# Side-chain changes in a minibinder against a Psychrobacter DUF2283 protein

The site on this DUF2283 domain-containing protein from Psychrobacter posed a twofold chemical problem. A strand edge offered backbone groups in need of hydrogen-bond partners, while the hydrophobic side chains around it called for a close-fitting nonpolar cover. All structures and binding effects described here were predicted by computer, and none was measured in a laboratory.

Target sequence: MTKDKNIEAVYTMTKLTELILKNEEITEGHYLAVIIPDITGGQIKSSTEDKSTQGLIIEFNAINLIKVNENTENAVDASCLTD

Starting binder sequence: SKTYSAKVRVRVDGDNIYVDVTAYKADDDNKEELETIEGEVDISPSDKEKIEEFAEEFAEKVKEKLKKKFSPIGILLVVIGILFAFKLIVEILN

Backbone model:
Amino acid sequence: MTKDKNIEAVYTMTKLTELILKNEEITEGHYLAVIIPDITGGQIKSSTEDKSTQGLIIEFNAINLIKVNENTENAVDASCLTD
Amino acid sequence: SKTYSAKVRVRVDGDNIYVDVTAYKADDDNKEELETIEGEVDISPSDKEKIEEFAEEFAEKVKEKLKKKFSPIGILLVVIGILFAFKLIVEILN
């Protein structure tokens, strides 16, 4: 169901935001992690065979930590993560 | 500073779906390929529920293989990439 996938995705992105905030030692502000994928579609070569079929390549190279206001949905409050 | 990247490739050949994931950990100018994990399944591209089930199982398999080499940040990136790739391929093919 769409709602189940939305909830799982929100939890995963929130957890990612928390881990980045802790790793970067950010203690103040509200933040949200955003992943920007590079997407290529069309005929994709097999890695083990010499042929191409319909497919996708998705590459994730960047994770952006965006500072947002406290009213932003799913934002992580950095001050709540550390003592 | 460390960066993580994941390259997810999904191919459909009739009722066969192939996936491979390459996970990288980069430190400055050095890019180290840590794992390449492959999967294959005989599922019609129109069977959304079975494809989603396979995607979740494959993501868990990849998560377990990366557990010793990747931080939780890198693992989440890869899992998100796998789930997103399968969602997109289903929408494109249906």

In the 94-residue starting binder, Ala6, Val8, Val10 and Val12 of the first strand paired through their backbones with target Phe60, Ile58, Leu56 and Gln54. The binder's second helix lay against hydrophobic target residues, including Leu16, Leu19, Ile35 and Ile58. Each mutant was made from, and compared with, the best design so far, called the reference.

1. For the V12D/L77W mutant, predicted affinity fell relative to the reference. Binder Val12 had hydrogen-bonded to target Thr53 and Gln54, and binder Leu77 had nestled among target Ile35, Phe60 and Ile63. The mutant could not be placed reliably. Either a charge on the pairing strand or an oversized ring could have been responsible.

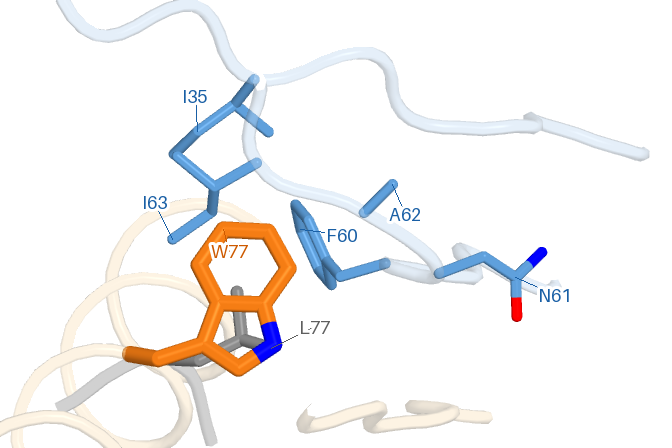
L77W is shown near target Ile35, Phe60 and Ile63, with the old side chain gray, the new one orange and target residues blue. The close-ups each come from a single predicted structure, whose polar contacts are dashed; the text goes by what most predictions agree on, which may be fewer bonds.

2. The K87R mutant's modelled binding roughly paralleled the reference. Lys87, on the binder's second helix, had no stable target partner. Arginine preserved the charge, but the mutant's position on the target was too uncertain to interpret, and the mutation was set aside.

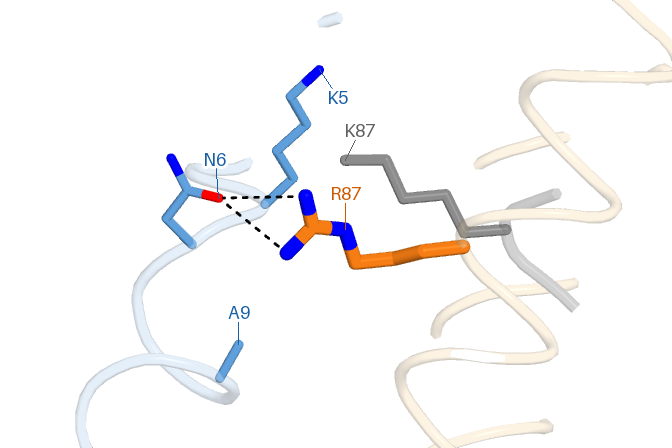
K87R is shown with target Lys5, Asn6 and Ala9.

3. With Y4F/R9K, the binder was predicted to hold the target much as the reference did. On its first strand, residue 4 only grazed the target with either ring. Lys9 gave up arginine's hydrogen bond to the backbone of target Lys45 but touched target Ile44 as well as Ile57, while binder Arg11 lost its packing against target Ser46. These exchanges apparently balanced out.

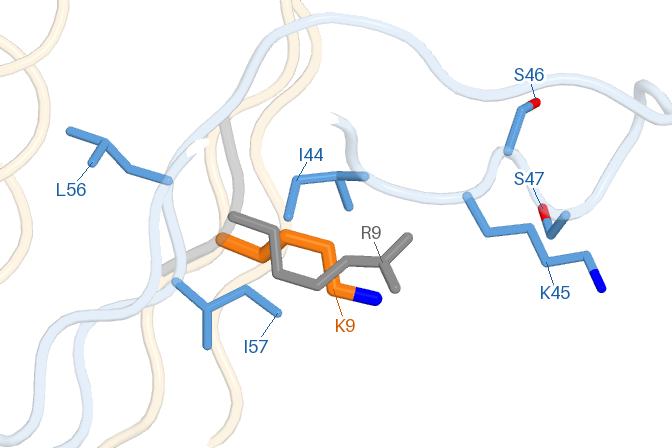
R9K is shown with target Ile44, Lys45 and Ile57.

4. For A85S, computed affinity stayed about level. Ala85, on the binder's second helix, had rested on target Ile58, which the more polar serine merely brushed. Nearby, binder Phe84 and Leu88 gained contacts while Leu77 and Ile89 lost some, suggesting repacking without net benefit.

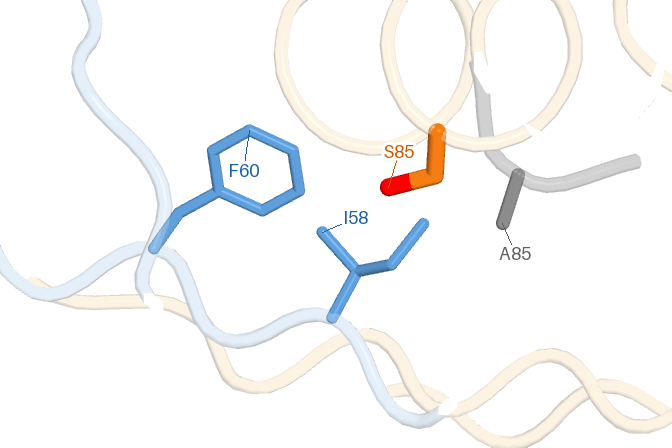
A85S is shown with target Ile58 and Phe60.

5. The R9E mutant's predicted binding was on a par with the reference. Binder Glu9 still lay against target Ile57 but lacked the hydrogen bond to target Lys45. Binder Val12 lost its bond to target Thr53, and binder Leu88 reached target Leu56. Tolerance of a reversal implied that charge mattered little at position 9.

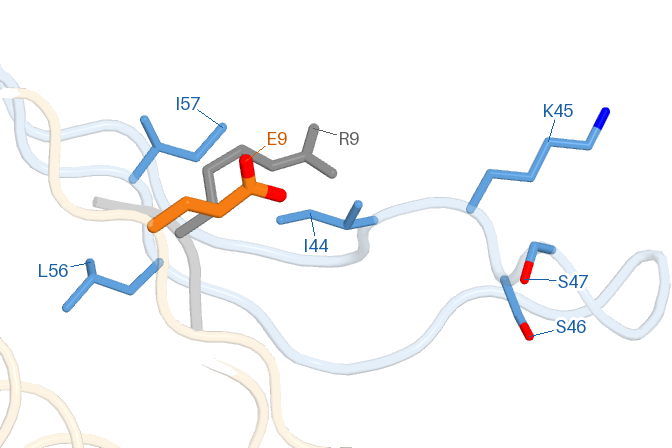
R9E is shown with target Ile44, Lys45 and Ile57.

6. With A6W/K7V/R11N/D13N, the binder was expected to bind more loosely. All four positions lay on its first strand, where Ala6 had paired with target Phe60, Lys7 had leaned on target Ile57, Arg11 had hydrogen-bonded to target Thr53, and Asp13 had formed a salt bridge with target Lys51. No dependable complex emerged, and no single mutation could be blamed.

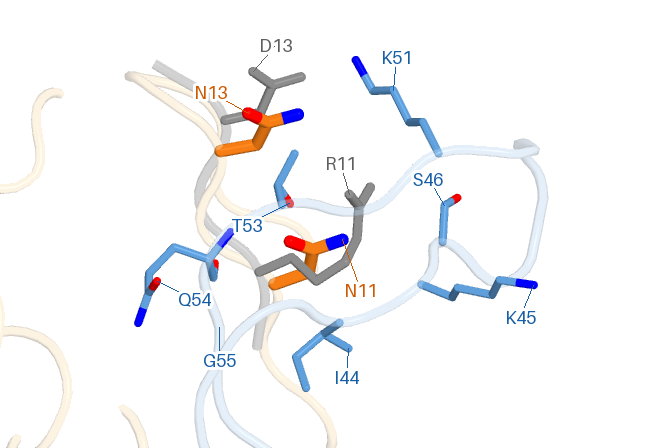
R11N and D13N are shown with target Ile44, Ser46, Lys51 and Thr53, with the mutant laid onto the earlier design's pose.

7. For I92V, predicted affinity remained about the same. Ile92, near the end of the binder's second helix, had only skimmed target Leu56, and the shorter valine made no lasting contact. So marginal a touch was presumably cheap to lose.

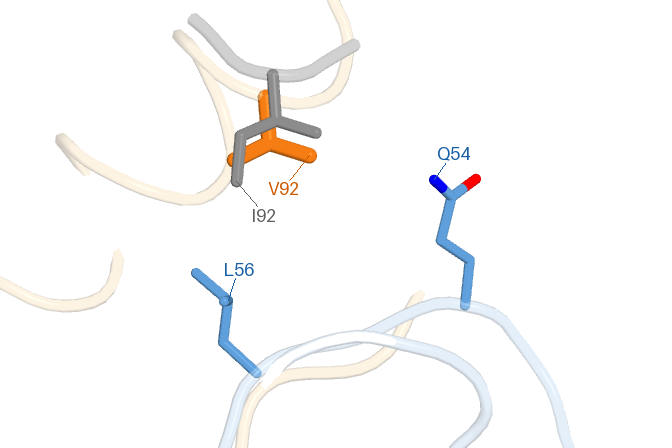
I92V is shown with target Gln54 and Leu56.

8. The R9K/F84W mutant's computed binding roughly matched the reference, still the starting design. Binder Lys9 again touched target Ile44 and Ile57. On the second helix, the larger ring at position 84 traded target Ile39 and Ile58 for Pro37 and Phe60, apparently swapping one hydrophobic patch for a comparable one.

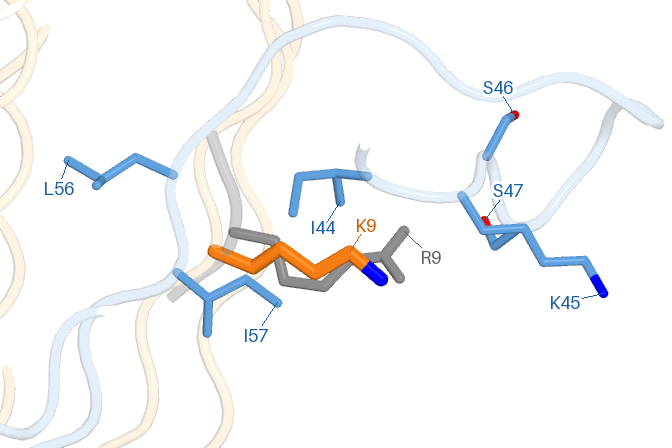
R9K is shown with target Ile44, Ser46 and Ile57.

9. With R9K/V10I, the binder was predicted to bind more tightly, and this mutant became the reference. Binder Lys9 lay against target Ile44 and Ile57, Ile10 kept the backbone bond to target Leu56, and Arg11 gained packing against target Thr53. Earlier mutants containing R9K had been neutral, which pointed toward V10I, although it was never tested alone. Isoleucine suits strands and adds nonpolar surface, but its own contacts did not explain the gain.

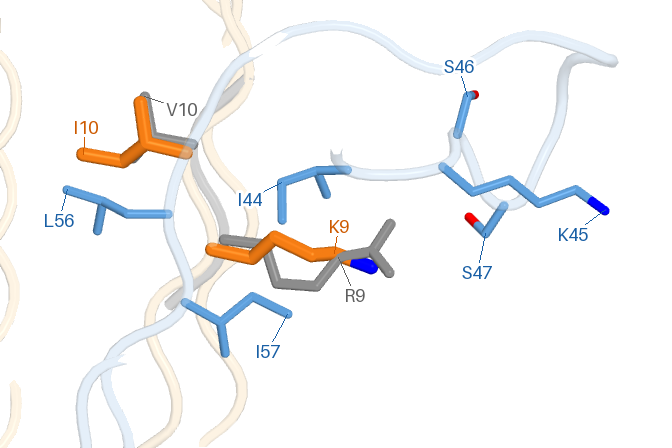
R9K and V10I are shown with target Ile44, Leu56 and Ile57.

10. For D13S/V79W, modelled affinity dropped below the reference. Serine could not supply the charge with which binder Asp13 had engaged target Lys51, and tryptophan added bulk at a second-helix position that had lacked a regular partner. Without a trustworthy structure or single mutants, the two effects could not be separated.

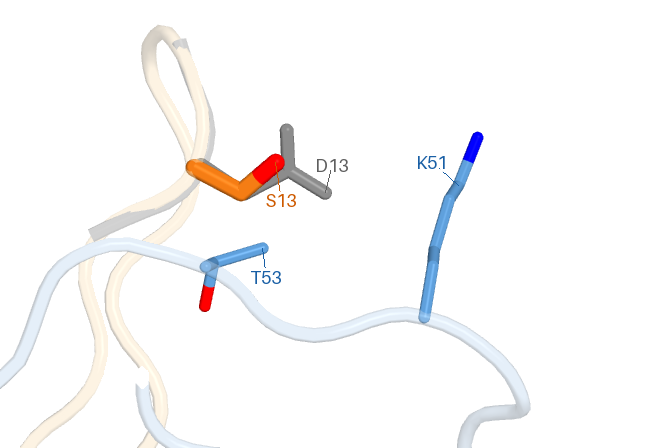
D13S is shown with target Lys51 and Thr53.

11. The L76A mutant's predicted binding far outperformed the reference, and the mutation was carried forward. Leu76, on the binder's second helix, had pressed against target Leu16 and Leu19, whereas alanine met target Tyr11. New contacts also joined binder Glu56 to target Ile7, binder Lys63 to target Tyr11, and binder Pro72 to target Leu19. Leucine had probably acted as a wedge, and trimming it let the target's N-terminal region settle against both binder helices. A side chain could thus make hydrophobic contacts and still stand in the way of better ones.

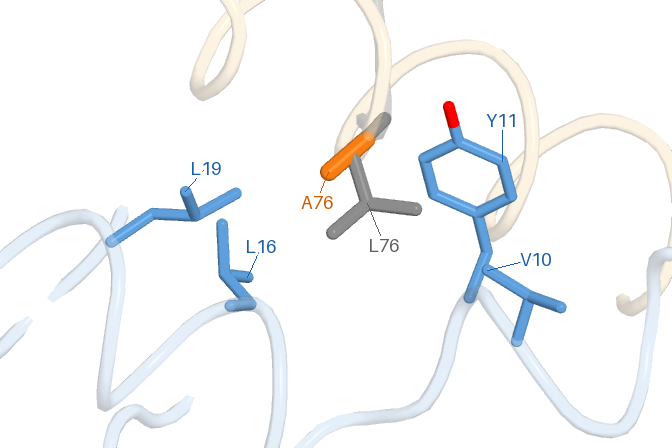
L76A is shown with target Tyr11, Leu16 and Leu19.

12. With V8R, the binder was predicted to bind far more loosely. Binder Val8 had sat in the middle of the paired strand, bonded through its backbone to target Ile58. The mutant gave no reliable arrangement, plausibly because a long, charged side chain was ill suited to the nonpolar surroundings of target Ile58 and Phe60.

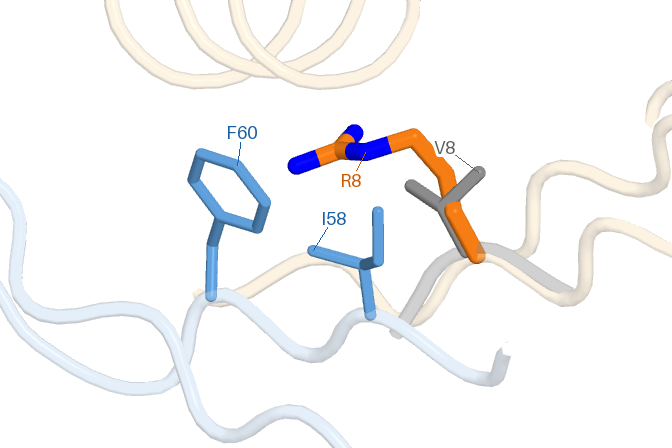
V8R is shown with target Ile58 and Phe60.

13. For V12H/I80W, computed affinity declined. Binder His12 remained paired with target Gln54 but lost the hydrogen bond to target Thr53. Binder Ile80 had fitted among target Tyr11, Thr12, Met13 and Leu16, and tryptophan kept only Met13 of these, reaching instead to target Ile35 and Phe60. Extra packing along the binder's first strand apparently failed to offset these changes.

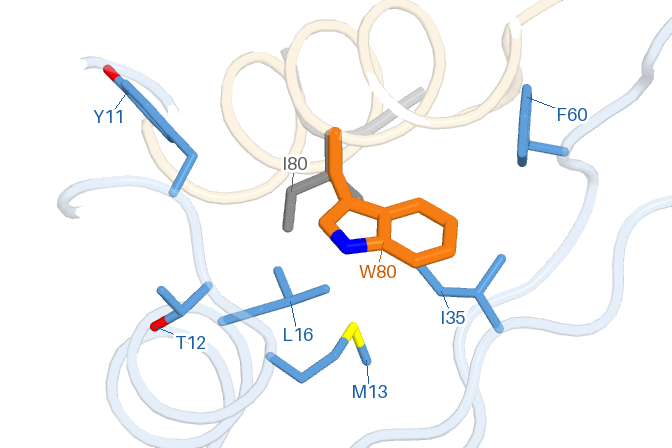
I80W is shown with target Tyr11, Met13, Leu16, Ile35 and Phe60.

14. The V12I/K25E/A85S/K87R mutant surpassed the reference in predicted binding and replaced it. Binder Ile12 retained the bonds to target Thr53 and Gln54, Ser85 sat more closely on target Ile58, and Arg87 preserved a salt bridge to target Glu8 that lysine had by then acquired. Position 25, on the binder's second strand, had no persistent target contact before or after. Binder Tyr4, Ala6 and Phe84 gained packing against target Ile63, Phe60 and Pro37 respectively, although binder Lys9 and Ile89 lost some. The benefit may have come from scattered adjustments, and no single mutation could claim it.

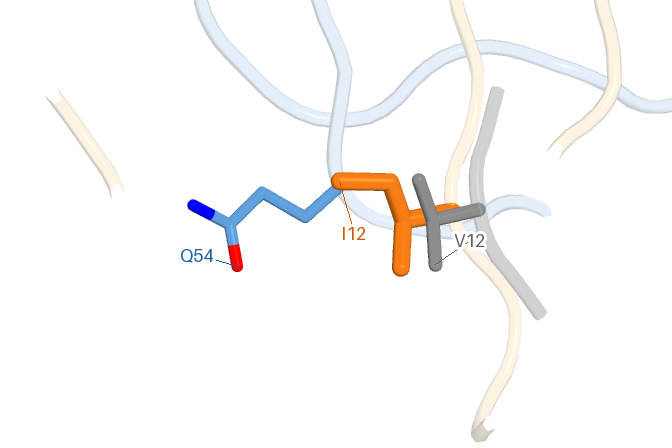
V12I is shown with target Gln54.

15. With G81K, the binder was expected to hold the target far more weakly. Gly81, on its second helix, had lightly touched target Phe60. The lysine mutant could not be positioned with confidence, suggesting that there was little room for a long, charged side chain beside that ring.

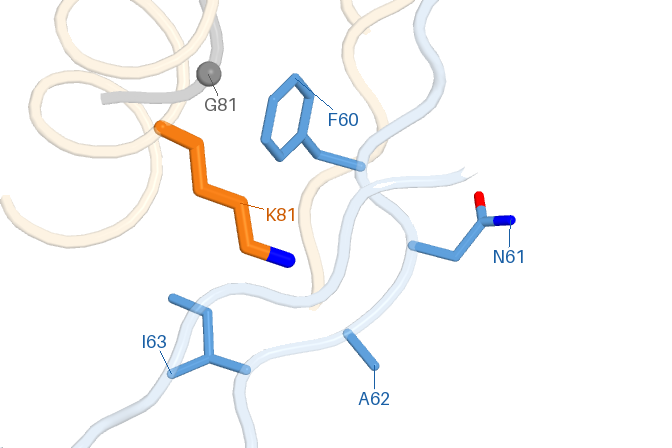
G81K is shown with target Phe60, Asn61, Ala62 and Ile63.

16. For R11T/E60F/V79I/G81L, predicted affinity fell sharply. Binder Arg11 had lain against target Ile44 and hydrogen-bonded to target Ser46 and Thr53, whereas threonine only brushed target Gln54 and Gly55. The binder's new Phe60 still touched target Ile7, while its Ile79 lost that residue but kept target Tyr11. Binder Leu81 reached target Ile58 and Phe60, but binder Ala6 and Phe84 lost their packing on that ring. Crowding at position 81 and loss of the arginine were both plausible causes.

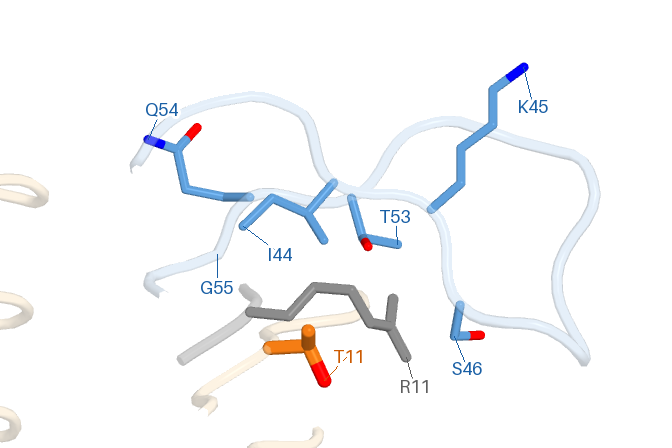
R11T is shown with target Ile44, Ser46, Thr53, Gln54 and Gly55.

17. The I10R/I12M/L77I/F84M mutant's modelled binding fell far short of the reference. Binder Ile10 and Ile12 had paired with the target strand, while binder Leu77 and Phe84 had covered target Phe60 and its hydrophobic neighbours. No credible complex was obtained. Charge on the strand, as with V8R, may have contributed, as may the loss of the aromatic ring.

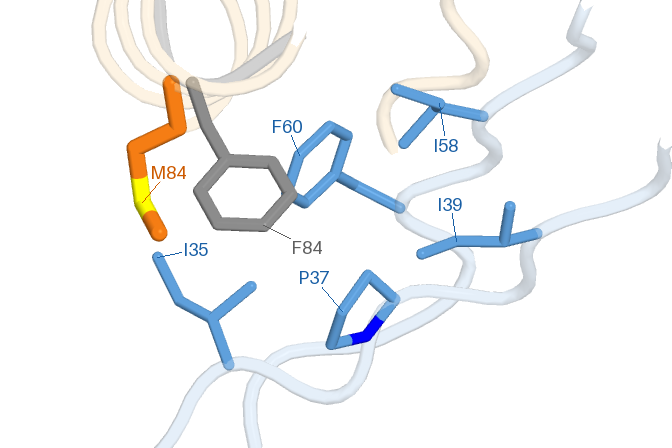
F84M is shown with target Pro37, Ile39, Ile58 and Phe60.

The best design was mutant 14, which carried R9K/V10I/V12I/K25E/L76A/A85S/K87R. It was predicted to bind far better than the starting design, through a confidently modelled interface.

Final binder sequence: SKTYSAKVKIRIDGDNIYVDVTAYEADDDNKEELETIEGEVDISPSDKEKIEEFAEEFAEKVKEKLKKKFSPIGIALVVIGILFSFRLIVEILN

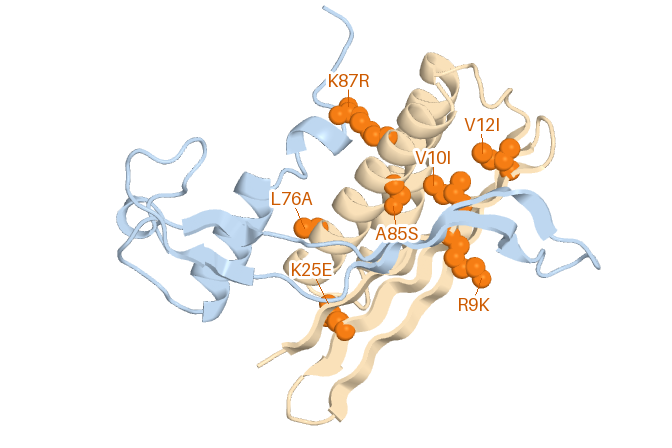
The whole final complex is shown with the target pale blue, the binder pale orange and the side chains that differ from the start as orange spheres.

The predictions favored a binder strand paired through positions 6, 8, 10 and 12 with the target strand running from Gln54 to Phe60. Its preferred side chains were nonpolar, with alanine at 6 and the beta-branched valine at 8 and isoleucine at 10 and 12. Binder position 9 accepted either charge. Arg11 and Asp13 seemed worth keeping as partners for target Ser46, Thr53 and Lys51, although they were only ever replaced alongside other residues.

On the binder's second helix, the predictions favored hydrophobic Leu77, Ile80 and Phe84, a positive charge at 87 facing target Glu8, and small residues where the surfaces appeared to meet closely, namely alanine at 76 and glycine at 81. They argued most clearly against arginine at 8, lysine at 81 and leucine at 76, and more tentatively against leucine at 81 and tryptophan at 77 or 80.